Changing a nanobody against a bacterial response regulator

The target, a Terrabacteria group response regulator or possibly one domain of it: MKSGDFAGVPRGRSVALVSDDLMFASQLQAAMRRARGSFALVVGDAVPQVTTLFVDLNTDPARRLELVATLRTQRPFLEIIGFCHHADRELRRRALALGATRVVNNGALQRVALRLAGVQIGETS

The starting nanobody, numbered sequentially rather than by an antibody scheme: EVQLVESGGGLVQTGDSLRLSCAASGSDFPFIIMAWFRQAPGKQRELVARVDDGLNTKYADFAKVRFTISRDTAKQTVYLQMSSLRPEDTAVYYCAVVVLELLYWGQGTQVTVSS

Predicted structure:
């Protein structure tokens, strides 16, 4: 009795990125393609419906913090992952207070993104 | 399928100018961003300049004075005018475009600046 939920249709992870860093965008896009998920690079303020949003706080932090706050109000369950330099402790605290799910250091970003896309670093070794 | 065709690279001498071109095709939708990146031997690929569909530009610090990005929207072609070239500008230059929220890369064109 219970196998009535959606007939087991899998749900791929959908990820969007707010960043001017086209190199990271390229890496995340490739990771999501490998994972058969979806990726969207956000150029303006219109964030598509996704399960996970990455927000680059290294640039334009005031505007991007406002975006975090607005999105948290509109989407209570959206996973919002901010990223910034490890020394920016106040920026991390503000992002969390405004509704980011977590904030990661720039140095950990690629590893976090790959794990969310379902790719384990070194899992083929 | 989005395709990017870069041209205009080559061997030049210090002080020369060079114009790179990249023609983008394969989409019925606007290319929101068109950009140039470069990768020197032993270094990571880095942004040189980008231009959006409203013609707003952004340059890396090393490029602000000597390089100019422009685009021809009717031809969906992006250009990089490089002036006063130096040996440290030697790199493979890559075209990149954003369309439908996805990023695409060209195969690159070599620029070599001799002393």
């Amino acid at each position: 009795m219970k196998s009535g939920d959606f007939a087991g249709v899998p749900r791929g992870r959908s990820v969007a990125l707010v960043s001017d860093d086209l190199m990271f965008a390229s890496q995340l896009q490739a990771a999501m393609r490998r994972a058969r998920g979806s990726f969207a690079l956000v150029v303006g303020d219109a964030v598509p419906q996704v399960t996970t949003l990455f927000v680059d706080l290294n640039t334009d932090p005031a505007r991007r913090l406002e975006l975090v706050a607005t999105l948290r109000t509109q989407r209570p369950f959206l996973e919002i992952i901010g990223f910034c330099h490890h020394a920016d402790r106040e920026l991390r605290r503000r992002a969390l207070a405004l509704g980011a799910t977590r904030v990661v250091n720039n140095g950990a970003l690629q590893r976090v993104a790959l794990r969310l896309a379902g790719v384990q670093i070194g899992e083929t070794s | 399928e989005v395709q990017l065709v870069e041209s205009g690279g080559g061997l030049v001498q210090t002080g020369d100018s060079l114009r790179l071109s990249c023609a983008a095709s394969g989409s019925d939708f606007p290319f929101i961003i068109m950009a140039w990146f470069r990768q020197a031997p032993g270094k990571q690929r880095e942004l040189v300049a980008r231009v959006d569909d409203g013609l707003n530009t952004k340059y890396a610090d090393f490029a602000k004075v000597r390089f100019t990005i422009s685009r021809d929207t009717a031809k969906q072609t992006v250009y990089l005018q490089m002036s006063s070239l130096r040996p440290e500008d030697t790199a493979v230059y890559y075209c990149a475009v954003v369309v439908l929220e996805l990023l695409y890369w060209g195969q690159g064109t070599q620029v070599t600046v001799s002393s």

The site spans a helix, a strand and nearby loops of the target. The nanobody's framework residues Phe37, Arg45 and Trp105 rest on the helix, around target Met23, while CDR3 runs along the strand at target Phe39 to Leu41. CDR1 reaches target loop residue Val43, and CDR2 meets target Asp20. All structures and outcomes here come from computer prediction, with no experimental check.

What does p.Leu103Ser do to the starting design? Leu103, in CDR3, lies against target Ser26 and hydrogen-bonds through its backbone to target Gln29.

Result: The change is predicted to impair binding severely, and no reliable pose emerges. Small, polar serine probably cannot replace leucine's nonpolar cover over the helix.

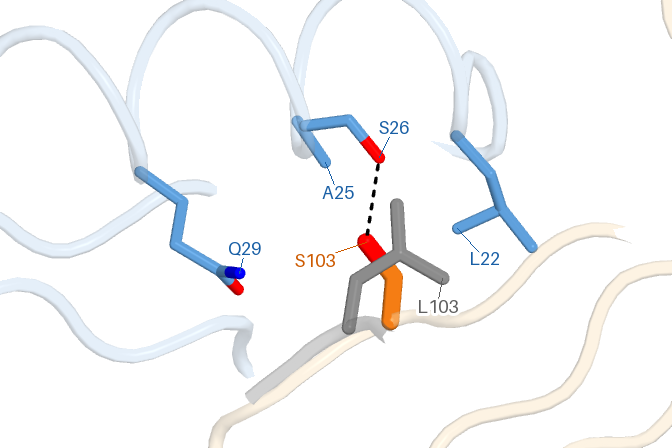
The change p.Leu103Ser near target Ser26 and Gln29, with the old side chain gray, the new one orange and target residues blue. Only one of the repeated predictions is pictured each time, with dashes for its possible hydrogen bonds; only those that persist from model to model count as bonds in the text.

How does p.Leu103Tyr fare? It puts an aromatic ring and a hydroxyl where leucine meets target Ser26 and Gln29.

Result: This design is predicted to bind far worse, with its placement uncertain. Tyrosine's length or polar tip may fit poorly against the helix.

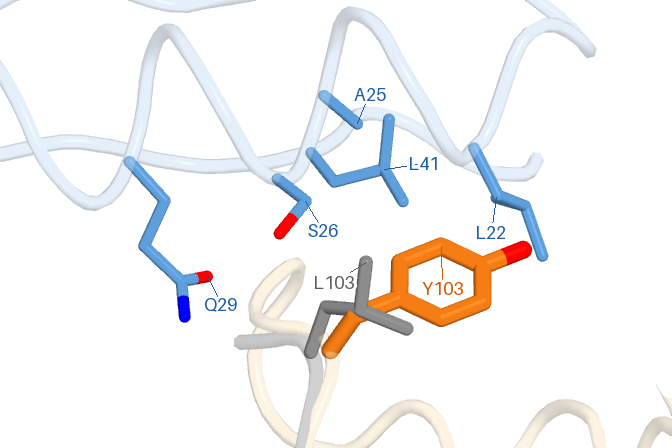
The change p.Leu103Tyr, laid onto the earlier pose, near target Leu22, Ser26 and Gln29.

What happens with p.Ile32Glu? In CDR1, the nonpolar Ile32 sits against target Val43.

Result: Predicted binding improves, and this design becomes the running best. Glu32 still touches Val43, so the contacts do not explain the gain. Its nonpolar stem may preserve the packing while its charged end faces water.

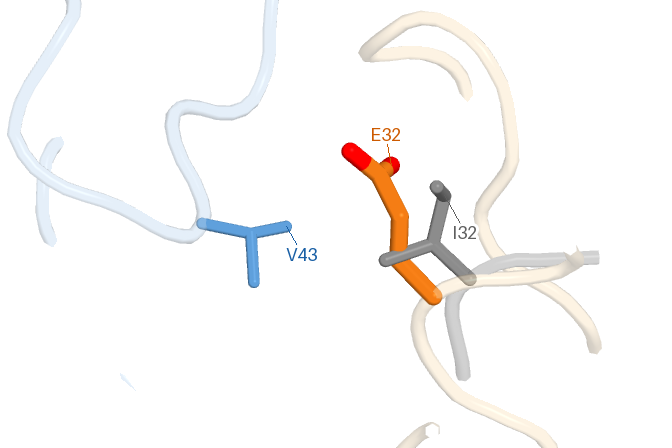
The change p.Ile32Glu beside target Val43.

What is the effect of p.Val98Lys? The compact Val98 of CDR3 presses on Leu41 in the target strand.

Result: The change is predicted to impair binding greatly, leaving no dependable pose. Lysine probably forces a long, charged side chain into a nonpolar spot, where it would have to shed water without compensation.

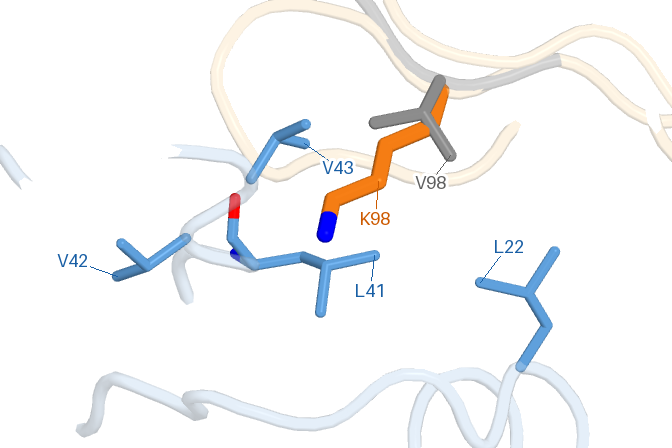
The change p.Val98Lys, laid onto the earlier pose, near target Leu41 and Val43.

What follows from p.Arg50Tyr? Arg50, in CDR2, forms a salt bridge with target Asp20 in the starting design, but only grazes Asp20 and Leu22 in the running best.

Result: Predicted binding is essentially unchanged, and Arg50 stays. Tyr50 merely brushes Asp20, so one marginal contact seems to replace another.

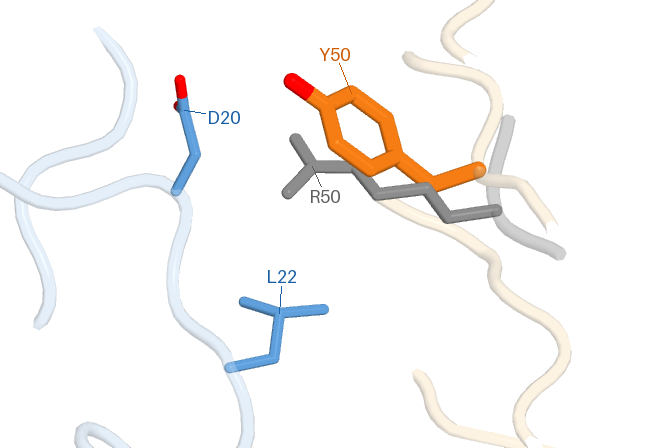
The change p.Arg50Tyr near target Asp20 and Leu22.

What does p.Leu103Gly do? It removes the side chain lying on target Ser26, leaving the backbone that bonds to target Gln29.

Result: The design is predicted to bind much worse and has no trustworthy pose. The backbone alone appears insufficient, and glycine may also loosen the loop.

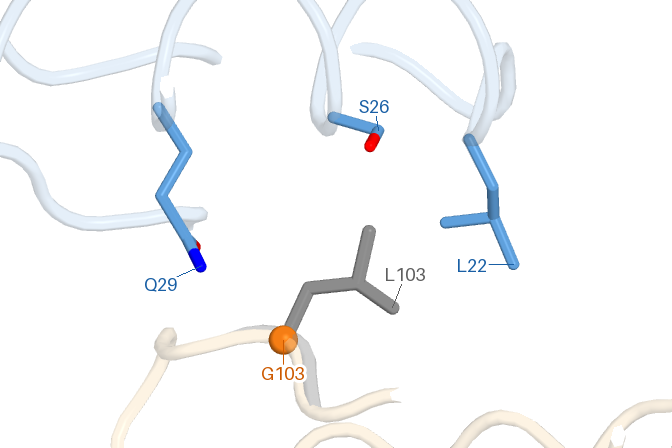
The change p.Leu103Gly, laid onto the earlier pose, near target Leu22, Ser26 and Gln29.

How do p.Glu32Asn and p.Leu102Ser act together? Glu32 contacts target Val43, and Leu102 in CDR3 leans on target Gln29 and Phe39.

Result: The pair is predicted to impair binding heavily, and the pose becomes uncertain. Both side chains shorten, which plausibly costs packing in separate places, but their effects cannot be told apart.

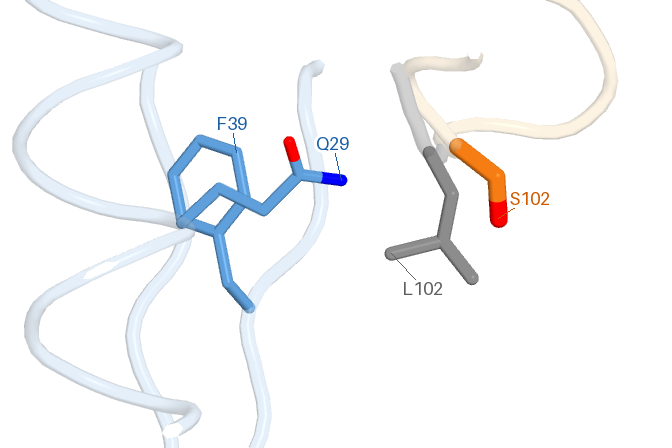
The change p.Leu102Ser near target Gln29 and Phe39.

What about p.Arg50Tyr with p.Glu101Ile? Arg50 skims target Asp20 and Leu22. Glu101, in CDR3, rests on target Ala40 and Leu41 and makes a backbone-to-backbone hydrogen bond with Leu41.

Result: This design is predicted to bind far worse, with no reliable placement. Since p.Arg50Tyr alone makes little difference, suspicion falls on Ile101, whose branched shape may sit badly on the strand, though the combination could also matter.

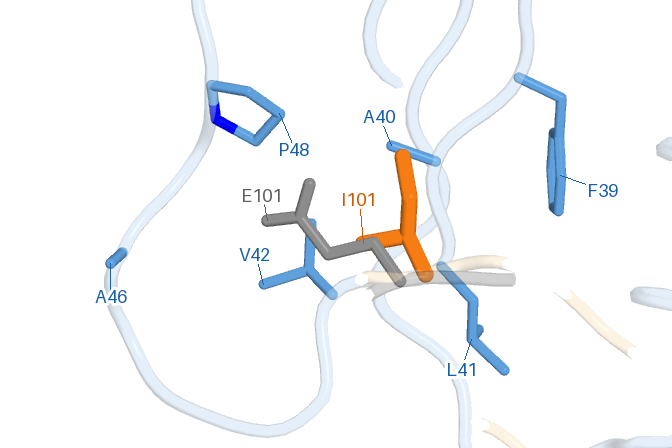
The change p.Glu101Ile, laid onto the earlier pose, near target Ala40, Leu41 and Val42.

What comes of p.Leu102Ser with p.Leu103Phe? Leu102 lies on target Gln29 and Phe39, and Leu103 meets target Ser26 and Gln29.

Result: The design is predicted to bind worse. Ser102 loses Phe39 and hardly reaches Gln29. Phe103 keeps the Ser26 contact and the backbone bond to Gln29, and both it and nanobody Arg50 now rest on target Leu22. A wholly nonpolar ring thus seems able to fit at 103. The lost packing at 102 may be the cost, but neither change is tested alone.

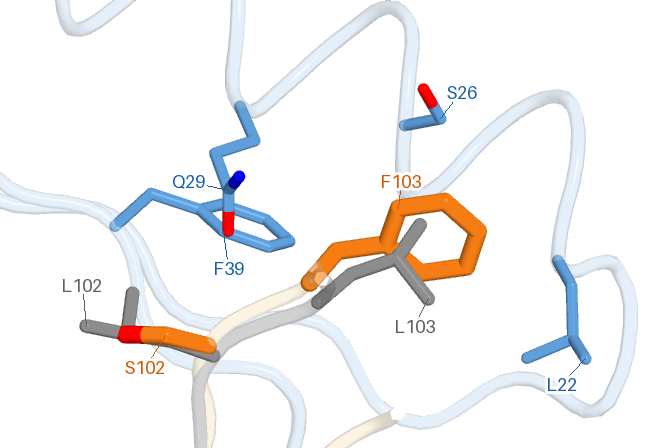
The changes p.Leu103Phe and p.Leu102Ser among target Leu22, Ser26, Gln29 and Phe39.

How does the nanobody respond to p.Ile33Met with p.Arg50Ser? Ile33, in CDR1, sits against target Val43, while Arg50 lightly touches target Asp20 and Leu22.

Result: Together they are predicted to impair binding. Met33 only grazes Leu22 and Val43, Ser50 has no lasting contact, and nanobody Leu102 loses target Phe39. The interface seems to loosen, and either change could be responsible.

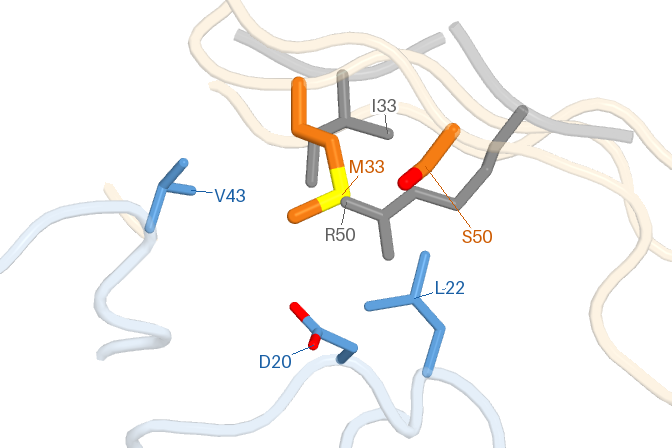
The changes p.Ile33Met and p.Arg50Ser near target Asp20, Leu22 and Val43.

What do p.Glu32Asp and p.Leu103Asp do? Glu32 touches target Val43, and Leu103 covers target Ser26 while bonding to Gln29.

Result: Predicted binding is far worse, and no convincing pose remains. A charge at 103 is the likelier cause, given how serine and glycine fare there, although the shorter acid at 32 may contribute.

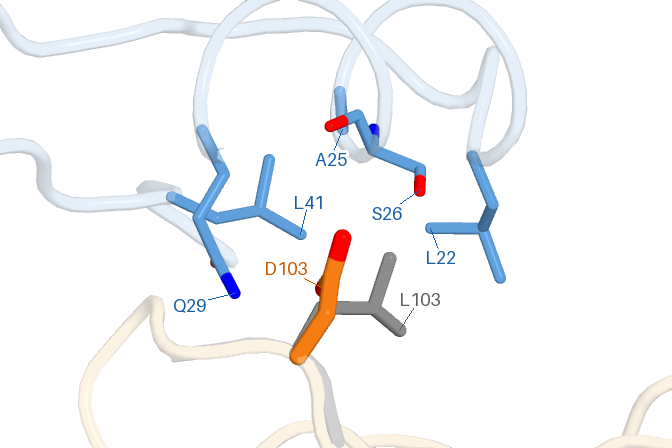
The change p.Leu103Asp, laid onto the earlier pose, near target Leu22, Ser26 and Gln29.

What happens with p.Glu101Gly? Glu101 lies on target Ala40 and Leu41, with its backbone bonded to that of Leu41.

Result: The change is predicted to improve binding and joins Glu32 in the running best. Gly101 gives up the packing but keeps the backbone bond. That bond needs no side chain, and removing a charge from this largely nonpolar surface may outweigh the lost contact.

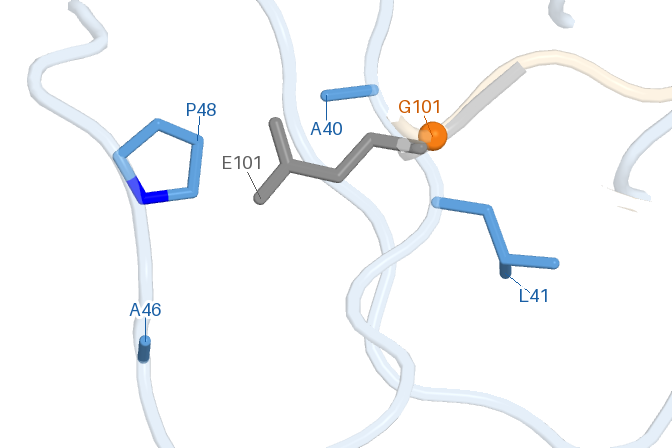
The change p.Glu101Gly beside target Ala40 and Leu41.

How does p.Arg50Gly with p.Leu102Tyr fare? In the current running best, Arg50 forms a salt bridge with target Asp20, and Leu102 contacts target Gln29 and Phe39.

Result: This design is predicted to bind much worse. Gly50 makes no steady contact, and Tyr102 keeps Gln29 but loses Phe39. The missing charge pair, a poorly fitting ring, or both could account for the drop.

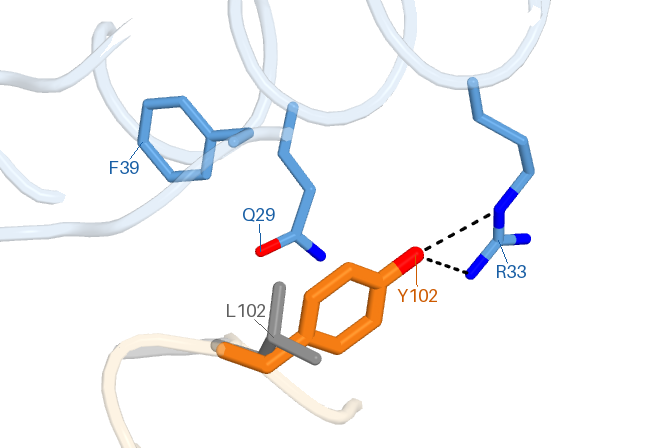
The change p.Leu102Tyr near target Gln29, Arg33 and Phe39.

What is the effect of p.Phe29Tyr with p.Gly101Tyr? Nanobody Phe29, in CDR1, has no steady contact with the target, and Gly101 offers only its backbone bond to target Leu41.

Result: The pair is predicted to improve binding, and both changes enter the running best. Tyr101 keeps the backbone bond, lies across target Ala40, Val42 and Pro48, and hydrogen-bonds to the backbone of target Ala46. Nanobody Arg50 also gains packing on target Asp20, and Val98 on target Val43. Tyr29 still makes no steady contact, so Tyr101 is the likelier source of the gain, though it is not added alone.

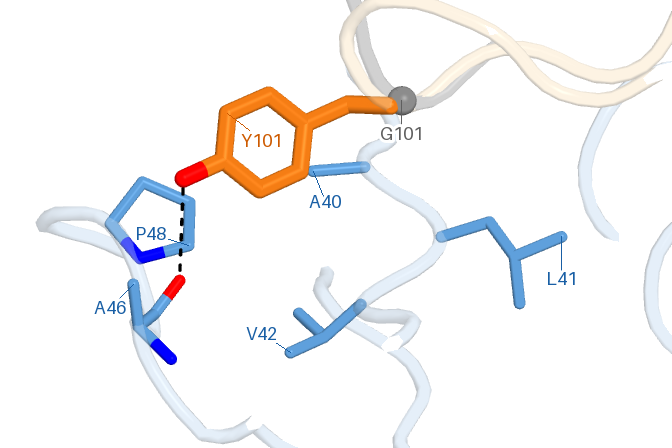
The change p.Gly101Tyr among target Ala40, Leu41, Val42, Ala46 and Pro48.

What does p.Tyr101Leu do? It replaces the residue that spans target Ala40, Val42 and Pro48 and bonds to Leu41 and Ala46.

Result: The change is predicted to impair binding sharply. Leu101 touches Ala40, Leu41 and Pro48 and keeps the backbone bond, but loses Val42 and the bond to Ala46, while nanobody Val98 loses Val43. Nonpolar bulk alone seems inadequate here. As even glycine is tolerated, branched side chains may fit badly where a flat ring with a hydroxyl fits well.

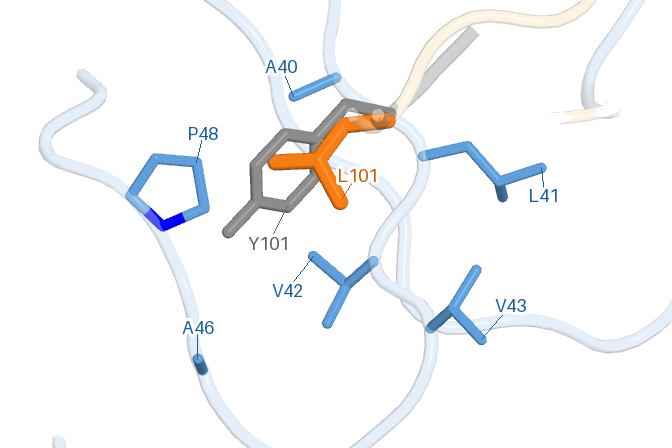
The change p.Tyr101Leu near target Ala40, Val42, Ala46 and Pro48.

What follows from p.Ile33Thr? Ile33 packs against target Val43, and threonine is similarly branched but smaller and more polar.

Result: The design is predicted to bind worse. Thr33 scarcely reaches Val43, and nanobody Arg50 loses a hydrogen bond to the backbone of target Asp20. Isoleucine's size and shape probably help seat this side of the interface.

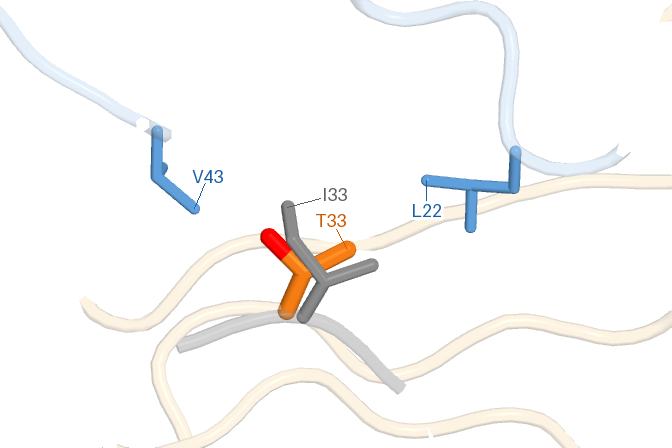
The change p.Ile33Thr near target Leu22 and Val43.

What happens with p.Asp52Asn? It removes a charge from a CDR2 residue that has no steady contact with the target.

Result: Predicted binding stays about the same, and Asp52 is retained. Asn52 also makes no lasting contact, which probably explains the indifference.

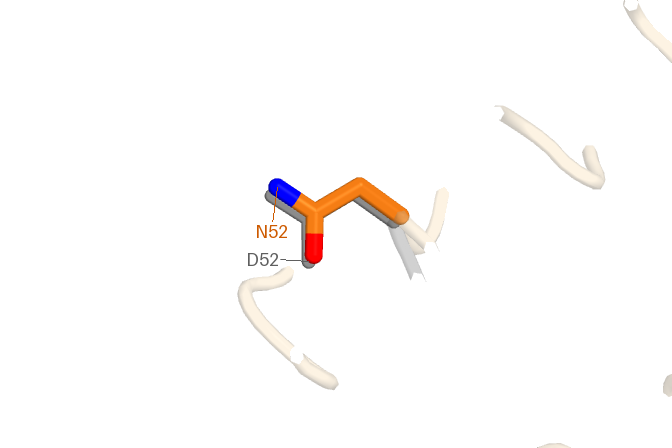
The change p.Asp52Asn, with no target residue close enough to be drawn.

The best design overall carries p.Phe29Tyr, p.Ile32Glu and p.Gly101Tyr, the last at a position that begins as glutamate. It is predicted to bind far better than the starting nanobody, with a confidently modelled interface.

Its sequence: EVQLVESGGGLVQTGDSLRLSCAASGSDYPFEIMAWFRQAPGKQRELVARVDDGLNTKYADFAKVRFTISRDTAKQTVYLQMSSLRPEDTAVYYCAVVVLYLLYWGQGTQVTVSS

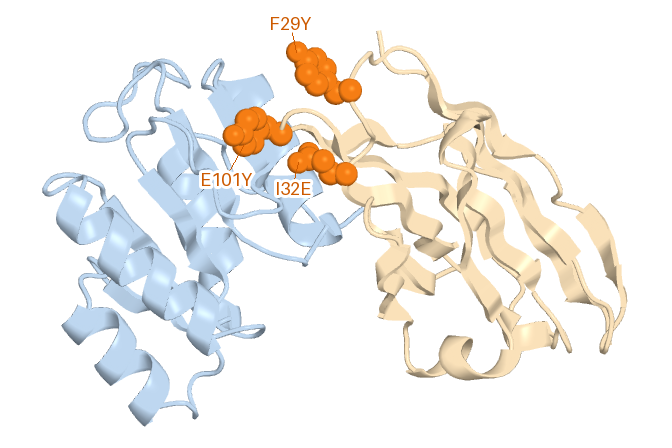
The whole final complex, with the target pale blue, the nanobody pale orange and the side chains that differ from the start as orange spheres.

For this target, the predictions favor a CDR3 that bridges strand and helix. Nanobody position 101 does best as tyrosine, pairing its backbone with target Leu41, covering Ala40, Val42 and Pro48, and bonding to Ala46. Position 103 favors leucine against target Leu22, Ala25 and Ser26, with its backbone bonded to Gln29. Compact, nonpolar Val98 suits target Leu41 and Val43. Leucine is also favored at 102, beside target Gln29, although it is only ever replaced alongside other changes.

Around this core, the predictions favor Glu32 and Ile33 against target Val43. Arg50 pairs with target Asp20, though tyrosine does about as well in an earlier design. Framework residues Phe37, Arg45 and Trp105 cover the target helix around Met23, but are never varied.

The predictions argue against serine, glycine, tyrosine and probably aspartate at 103, lysine at 98, threonine at 33, and leucine and probably isoleucine at 101. Side chains that match the local shape and keep charge away from the nonpolar core appear to count for more than added bulk.